# Design review: a minibinder against a Salmonella beta strand repeat protein

The target is an autotransporter-associated beta strand repeat-containing protein from Salmonella enterica, possibly a single domain of it. All structures and effects on binding here are computed, not measured, and reflect how a structure prediction model judges the interface.

Target sequence: GAEHRRHVDNAISGSGQVEKSGDGTLTLSGSNTYTGGTLISGGTLVASNVEALGSGDVTNDAVLELNTGGDFTNNISGSGQVVKSGDETLTLSGANSYTGGTLISSGTLVANDVNALGTGDVTDDATLELNTGGDF

Starting design: MKIILSKVIEMSEEKWKKLGFSKEFVEKLKKAAEEGDVDKLIKLISEIFEEQSAKLVLEAKPDGLSMYVINPKGEELFEIRELD

Structure prediction before any mutation:
């Protein structure tokens, strides 16, 4: 239920890594600057800010939910799913290789590279904008 | 929803010195944990990140959030659990 959702609103900095584990949902809403990358090993990590996962690579082996607008530039890899939620327009611009697929549940997700959504299936329940070399 | 985390840190001064922490740092960490001051806990963890390439594990369970800080050798430096 709603009491299983947790939030960390604080700015995390430094050269360390952050790992999200456990089956619950955690929301990171701070503008974070840590450089050691993010590992998602269980449950759902919600990023409510494009800077919520710092500047390092994201290894997503569970669920990464992006509930924000703007330009998410981190590189996303791993076996997990990426979910775009919220009504905003979000661009994925990292060098992405995740295999768990993409769910677009609300708003607009912009992909400017053929590989921006990794290699899994795309479920588009809202709006997907593909800008790959001007062929649209 | 904001999570308030509090825990009494039960670690000897000898162990803290072995892990490279000053007495002042440990006292700040214990106070922040006793007060459930998540903002201060995250700031102190960020200070550890500046001194060593540690890992912060945020474990979200049905009954709460646990925070673990692990050094590059894989040793758990401390754990902060949400009380009940």
């Amino acid at each position: 239920g709603a009491e299983h959702r947790r939030h960390v609103d604080n700015a995390i900095s430094g050269s360390g890594q952050v790992e999200k584990s456990g089956d619950g949902t955690l929301t990171l809403s701070g503008s974070n600057t840590y450089t050691g990358g993010t590992l998602i090993s269980g449950g759902t990590l919600v990023a409510s800010n494009v800077e919520a996962l710092g500047s390092g690579d994201v290894t997503n082996d569970a669920v990464l939910e992006l509930n924000t607008g703007g330009d998410f530039t981190n590189n996303i890899s791993g076996s997990g799913q990426v979910v775009k939620s919220g009504d905003e327009t979000l661009t994925l611009s990292g060098a992405n290789s995740y295999t768990g697929g993409t769910l677009i549940s609300s708003g607009t997700l912009v992909a400017n590279d053929v590989n921006a959504l990794g290699t899994g299936d795309v479920t588009d329940d809202a709006t997907l904008e593909l800008n790959t070399g001007g062929d649209f | 929803m904001k999570i308030i985390l509090s825990k009494v840190i039960e670690m000897s001064e000898e162990k803290w010195k072995k892990l490279g922490f000053s007495k002042e740092f440990v006292e700040k960490l214990k106070k922040a944990a006793e007060e459930g001051d998540v903002d201060k806990l995250i700031k102190l963890i960020s200070e550890i990140f500046e001194e060593q390439s540690a890992k912060l594990v945020l474990e979200a369970k049905p009954d709460g959030l646990s925070m673990y800080v692990i050094n590059p050798k894989g040793e758990e430096l401390f754990e902060i659990r949400e009380l009940d």

The 84-residue binder lays its strand 2 along the target, pairing backbones from target Gln17 to Gly24. From this strand, binder Leu58 rests on target Val18 and Leu26, and binder Lys55 forms a salt bridge with target Glu19. Binder helix 3 covers the target loop from Asn10 to Gly16, using its own Asp39, Ile42, Ser46 and Phe49. Each mutant is built on and compared with the best design so far, called the baseline.

## Where strand 2 and helix 3 meet the target

Changing binder Leu56 to Phe makes the design less likely to bind, by the model, and Leu stays. This strand 2 position keeps its backbone bonds to target Gln17 and Glu19, and the ring adds packing against Ile12 and Val18. The contacts do not explain the decline, though the rigid ring may fit awkwardly.

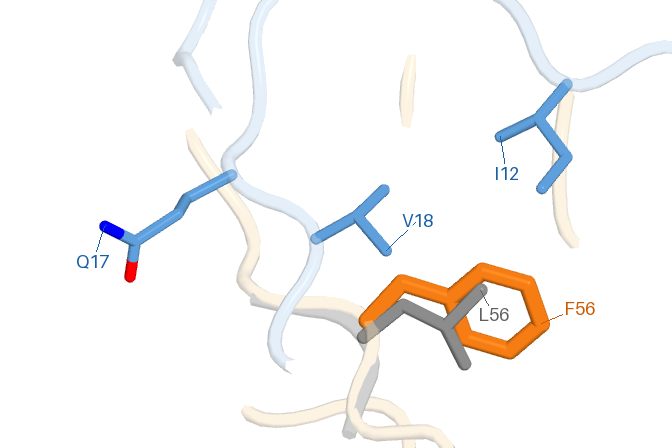
Leu56 to Phe beside target Ile12, Gln17 and Val18, with the old side chain gray, the new one orange and target residues blue. Throughout, dashed lines are the polar contacts of just the one model drawn; the text goes by what most predictions agree on, which may be fewer bonds.

With binder Phe49 to Met, the modelled interface improves greatly, and this mutant becomes the baseline. In helix 3, Met gives up the ring's packing on target Ser13 and Gly14, still touches Ile12 and Gly16, and adds a backbone bond to Gly16. Binder Ser53 now bonds to target Ser15 and binder Leu56 reaches target Ile12, although binder Ala54 loses its backbone pairing. A slimmer, flexible side chain probably lets the helix settle against the loop.

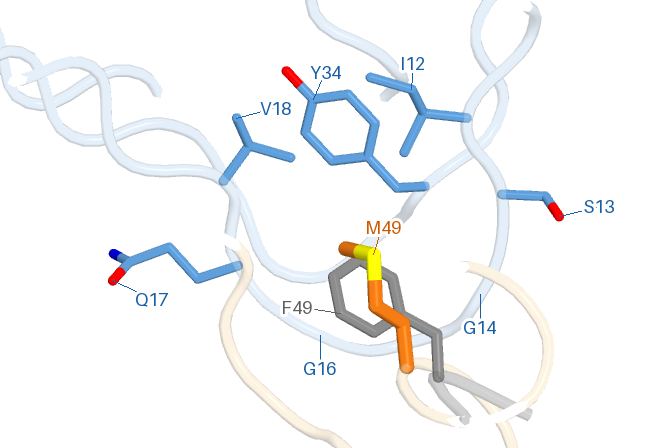
Phe49 to Met with target Ile12, Ser13, Gly14 and Gly16.

## Strand 2 and its flanking loops

The mutant combining binder Gly36 to Glu, Glu59 to Gly and Ala60 to Pro scores above the baseline, and all three are carried forward. Pro, which has no amide hydrogen, trades Ala's backbone pairing for packing against target Arg6, Lys20, Gly24, Thr25 and Leu26 and a bond to His4. The binder backbone at 61, 62 and 64 also engages target Arg6. Binder Gly59 only grazes target Ser21 and loop position 36 has no lasting contact, so Pro is the likeliest contributor, though it is not tested alone.

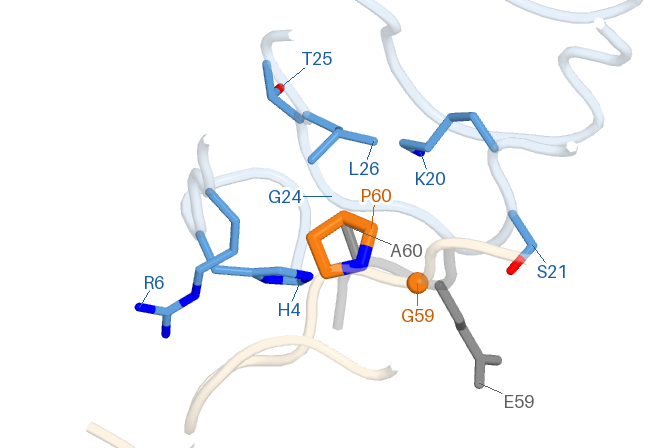
Ala60 to Pro and Glu59 to Gly with target His4, Arg6, Ser21 and Leu26.

Binder Met49 to Gly, Ser53 to Tyr and Pro60 to Ser together score far below the baseline and are dropped. The model cannot place this binder reliably, so the new contacts are unknown. Removing the packing side chains at 49 and 60 while altering the loop residue that bonds to target Ser15 plausibly loosens both ends of the strand.

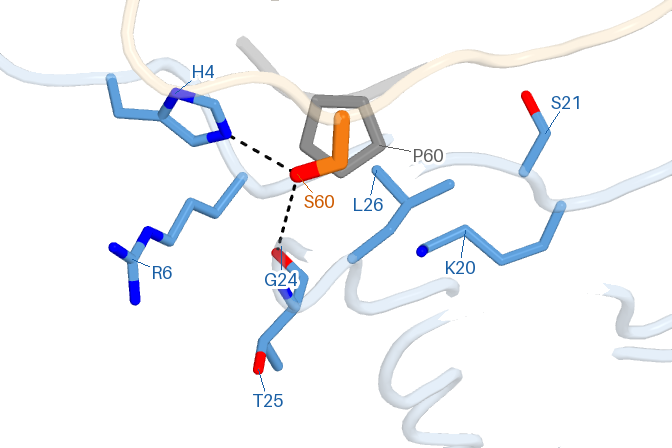
Pro60 to Ser with target Arg6, Lys20, Gly24 and Leu26.

Pairing binder Phe21 to Leu with Gly59 to Glu makes binding more likely, by the model, and gives the new baseline. The restored Glu hydrogen-bonds to target Ser21 and lies against Ser21 and Gly22, where Gly offered little. It should also favor a strand more than Gly does. Binder loop position 21 has no lasting target contact either way, but an indirect contribution remains possible.

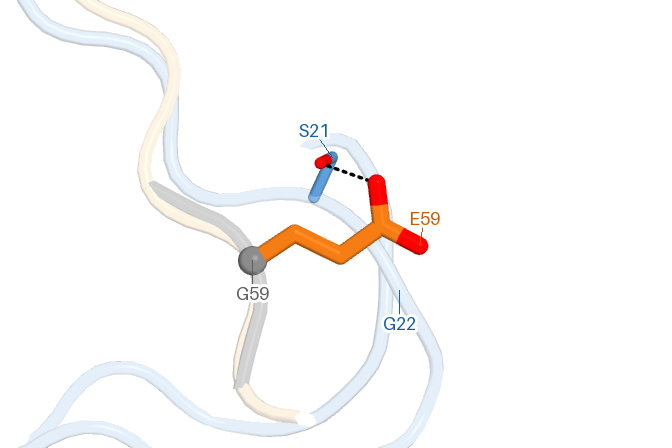
Gly59 to Glu beside target Ser21 and Gly22.

Binder Asp39 to Asn, Val57 to Gln and Gly64 to Gln leave the modelled interface about level and are not kept. Asn preserves the hydrogen bond to target Asn10, and binder Gln57 adds one to target Ser21. However, binder positions 64 and 60 lose their backbone bonds to target Arg6 and His4, so gains and losses may cancel.

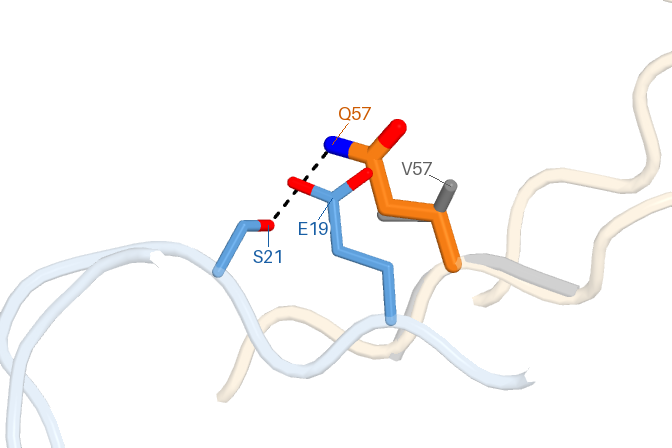
Val57 to Gln beside target Glu19 and Ser21.

With binder Ala54 to Ile and Glu59 to Met, the modelled interface deteriorates, so the baseline stands. Ile gains backbone pairing with target Gln17, while binder Met49 loses its pairing with target Gly16. The new Met59 still touches target Ser21 but lacks Glu's hydrogen bond and its contact with Gly22. Either replacement could be responsible.

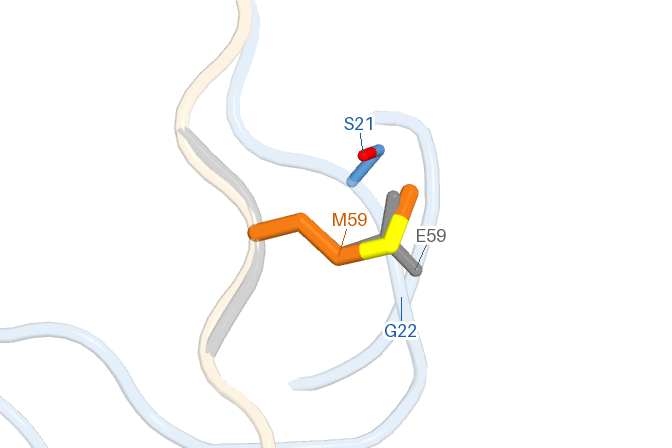
Glu59 to Met beside target Ser21 and Gly22.

## Helix 3 and the target loop

Binder Ile42 to Val with Lys61 to Tyr scores about the same as the baseline, and neither is adopted. The shorter Val still reaches target Asn10 and Ile12. Binder position 61 bonds to target Arg6 through its backbone, which may explain its tolerance. Binder Pro60 slips off target Thr25 and Leu26 at no evident net cost.

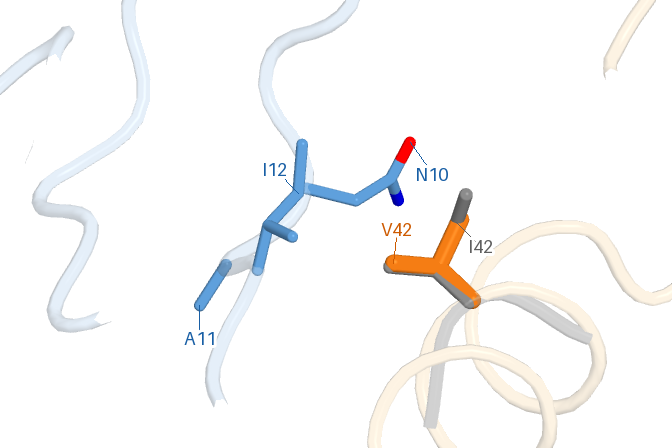
Ile42 to Val with target Asn10, Ala11 and Ile12.

Changing binder Glu50 to Lys makes no appreciable difference to predicted binding, and Glu stays. Glu hydrogen-bonds with target Ser15, whereas Lys only brushes Gly14 and Ser15. Those bonds appear dispensable, perhaps because binder Met49 and Ser53 also hold this part of the loop.

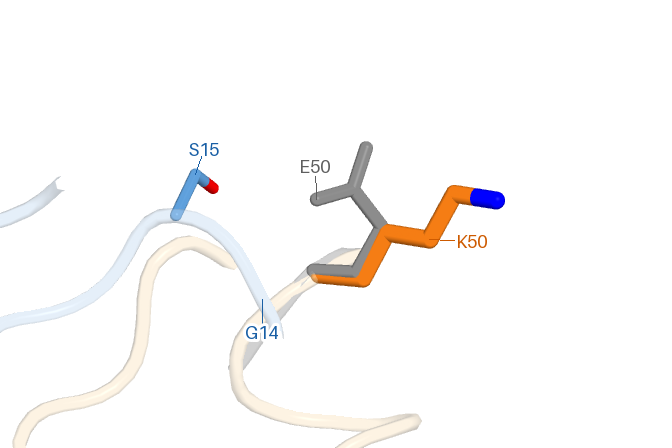
Glu50 to Lys beside target Gly14 and Ser15.

## The nonpolar face of strand 2

The binder Leu56 to Ile mutant is about as likely to bind as the baseline, by the model, and is not kept. Ile retains the backbone pairing and the contact with target Val18 but no longer reaches Ile12. Taken with the Phe result, this suggests that a medium aliphatic side chain suits the position.

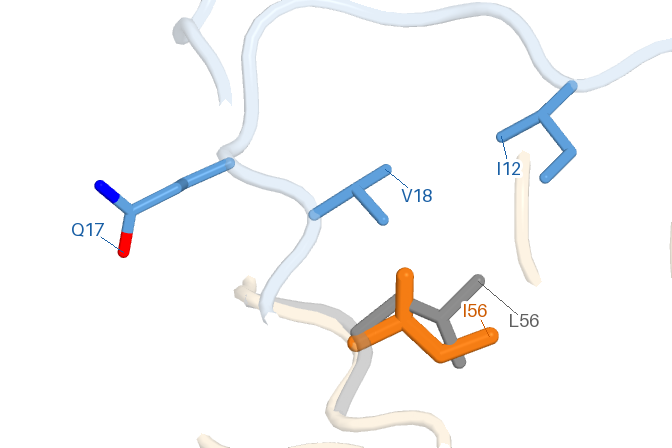
Leu56 to Ile with target Ile12, Gln17 and Val18.

Binder Leu58 to Phe and Asp84 to Leu together score level with the baseline, which is unchanged. The ring extends Leu's packing on target Val18 and Leu26 to Val8, Ile12 and Leu28. Meanwhile the binder's last residue exchanges a salt bridge with target Arg6 for simple packing, and binder Glu59 lets go of target Ser21. The wider nonpolar contact may be offset by these polar losses.

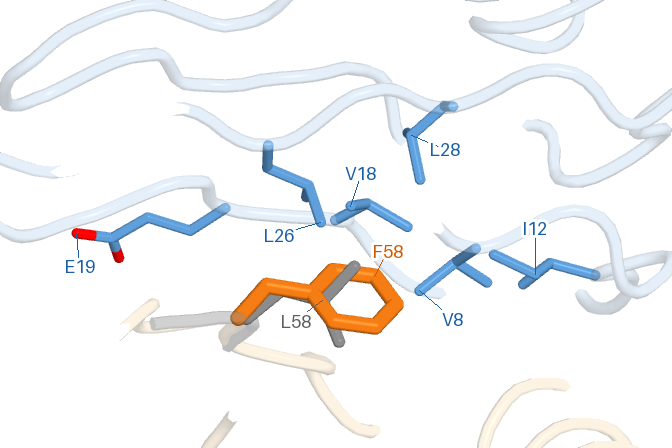
Leu58 to Phe among target Val8, Ile12, Val18, Leu26 and Leu28.

Combining binder Pro60 to Arg, Gly64 to Trp and Leu65 to Trp lowers the modelled likelihood of binding, and the set is dropped. Arg recovers the backbone pairing that Ala had, but of Pro's broad packing it keeps only target Gly24. In strand 3, binder Trp65 lies against target Arg6 and Val8, while binder Trp64 finds no lasting partner. The backbone bonds from binder 61 and 64 to target Arg6 disappear, suggesting that extra bulk is a poor substitute for the earlier turn geometry.

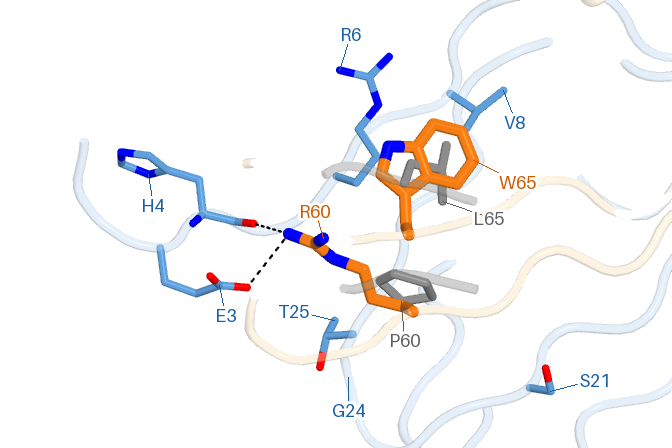
Pro60 to Arg and Leu65 to Trp with target His4, Arg6, Val8 and Gly24.

With binder Leu58 to Asp and Pro62 to Ile, the modelled interface deteriorates sharply, and neither is retained. Asp keeps the strand pairing and touches target Leu26 but loses Val18. A carboxylate on this nonpolar patch probably pays heavily for shedding its water. Binder Ile62 also loses the loop's backbone bond to target Arg6, so the blame may be shared.

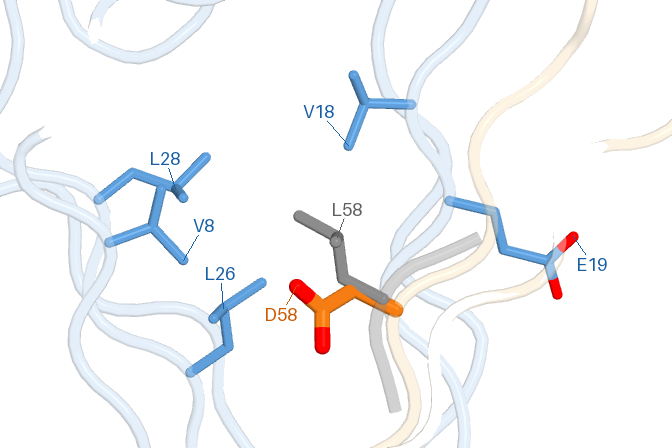
Leu58 to Asp among target Val8, Val18, Leu26 and Leu28.

## Around target Ser13 and Gln17

Binder Ser46 to Asn with Lys61 to Glu leaves predicted binding essentially unchanged, and the baseline stands. Asn keeps Ser's hold on target Ser13, adds a bond to the Ala11 backbone and touches Ile12, while binder Ile42 loses contact there. Binder Glu61 keeps the backbone bond to target Arg6 despite the reversed charge. The extra helix bonds bring no net gain.

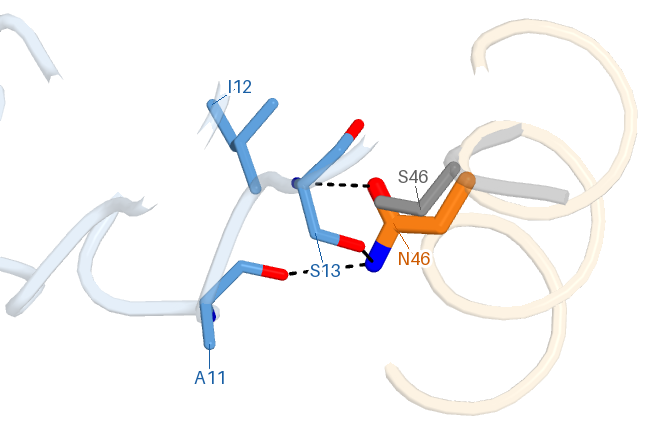
Ser46 to Asn beside target Ala11, Ile12 and Ser13.

The mutant carrying binder Met49 to His, Ala54 to Asn and Gly64 to Trp scores far below the baseline and is set aside. His bonds to the target backbone at Ser13, Gly16 and Gln17 but loses Met's packing on Ile12. Binder position 54 remains marginal, and binder Trp64 again lacks the bond to target Arg6. Losing the flexible nonpolar side chain at 49 is a plausible cause, though not an isolated one.

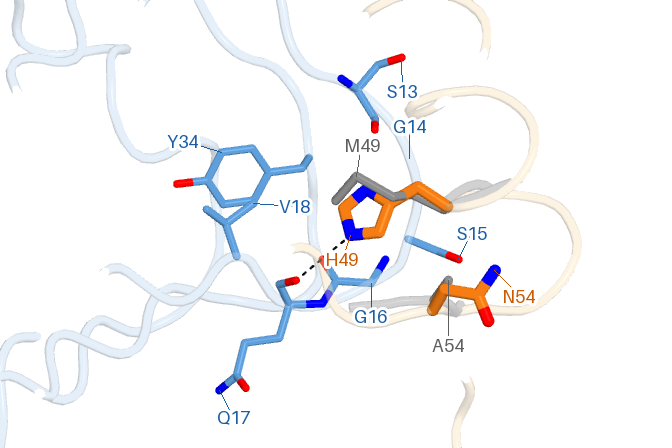
Met49 to His and Ala54 to Asn with target Ser13, Gly14, Gly16 and Gln17.

Binder Ser53 to Asn, Leu56 to Arg and Val57 to Leu make the design far less likely to bind, by the model, and are not kept. Arg retains the strand pairing and reaches the backbone of target Ser13, but leaves Val18 and brings a charge near Ile12. Binder Ser46 and Ile42 lose target Ser13 and Ile12 respectively, and binder Asn53 misses target Ser15. Binder Leu57 adds contact with target Ser21. Arg may be crowding out the helix, although it is not tested alone.

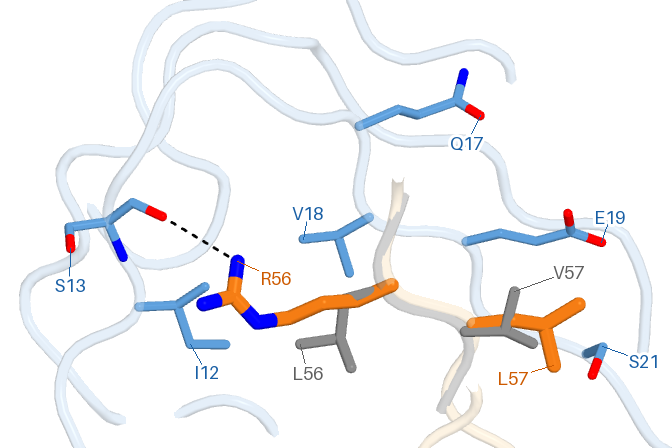
Leu56 to Arg and Val57 to Leu with target Ile12, Ser13, Val18 and Glu19.

## The whole interface

The best design carries binder Phe21 to Leu, Gly36 to Glu, Phe49 to Met and Ala60 to Pro, with position 59 back at Glu. It scores far above the start, and its predicted interface is confident.

Final design: MKIILSKVIEMSEEKWKKLGLSKEFVEKLKKAAEEEDVDKLIKLISEIMEEQSAKLVLEPKPDGLSMYVINPKGEELFEIRELD

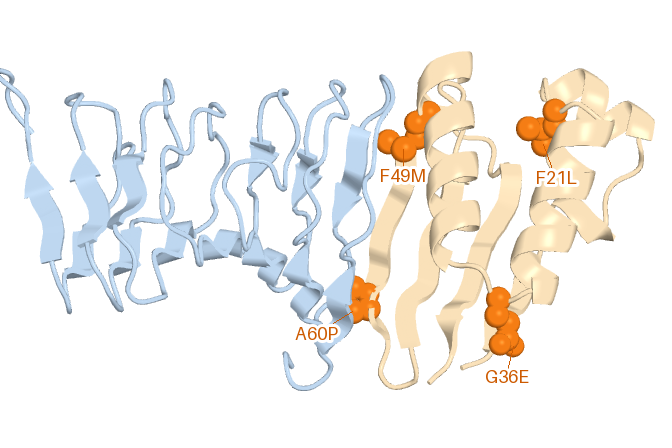
The final complex, with the target pale blue, the binder pale orange and side chains that differ from the start as orange spheres.

The predictions favor a binder strand paired with target Gln17 to Ser21, with nonpolar side chains covering target Ile12, Val18 and Leu26. On the binder, that means Leu or Ile at 56, Leu or possibly Phe at 58, and Met at 49, the only replacement shown to help alone. Combined replacements also support binder Glu59 against target Ser21, and binder Pro60 leading into a turn whose backbone meets target Arg6. Binder positions 42, 46, 50 and 61 tolerate the alternatives tried.

The model disfavors Phe at binder 49 or 56. With less certainty about individual causes, it also argues against charge at 56 or 58, Gly or His at 49, Ser or Arg at 60, and Trp at 64.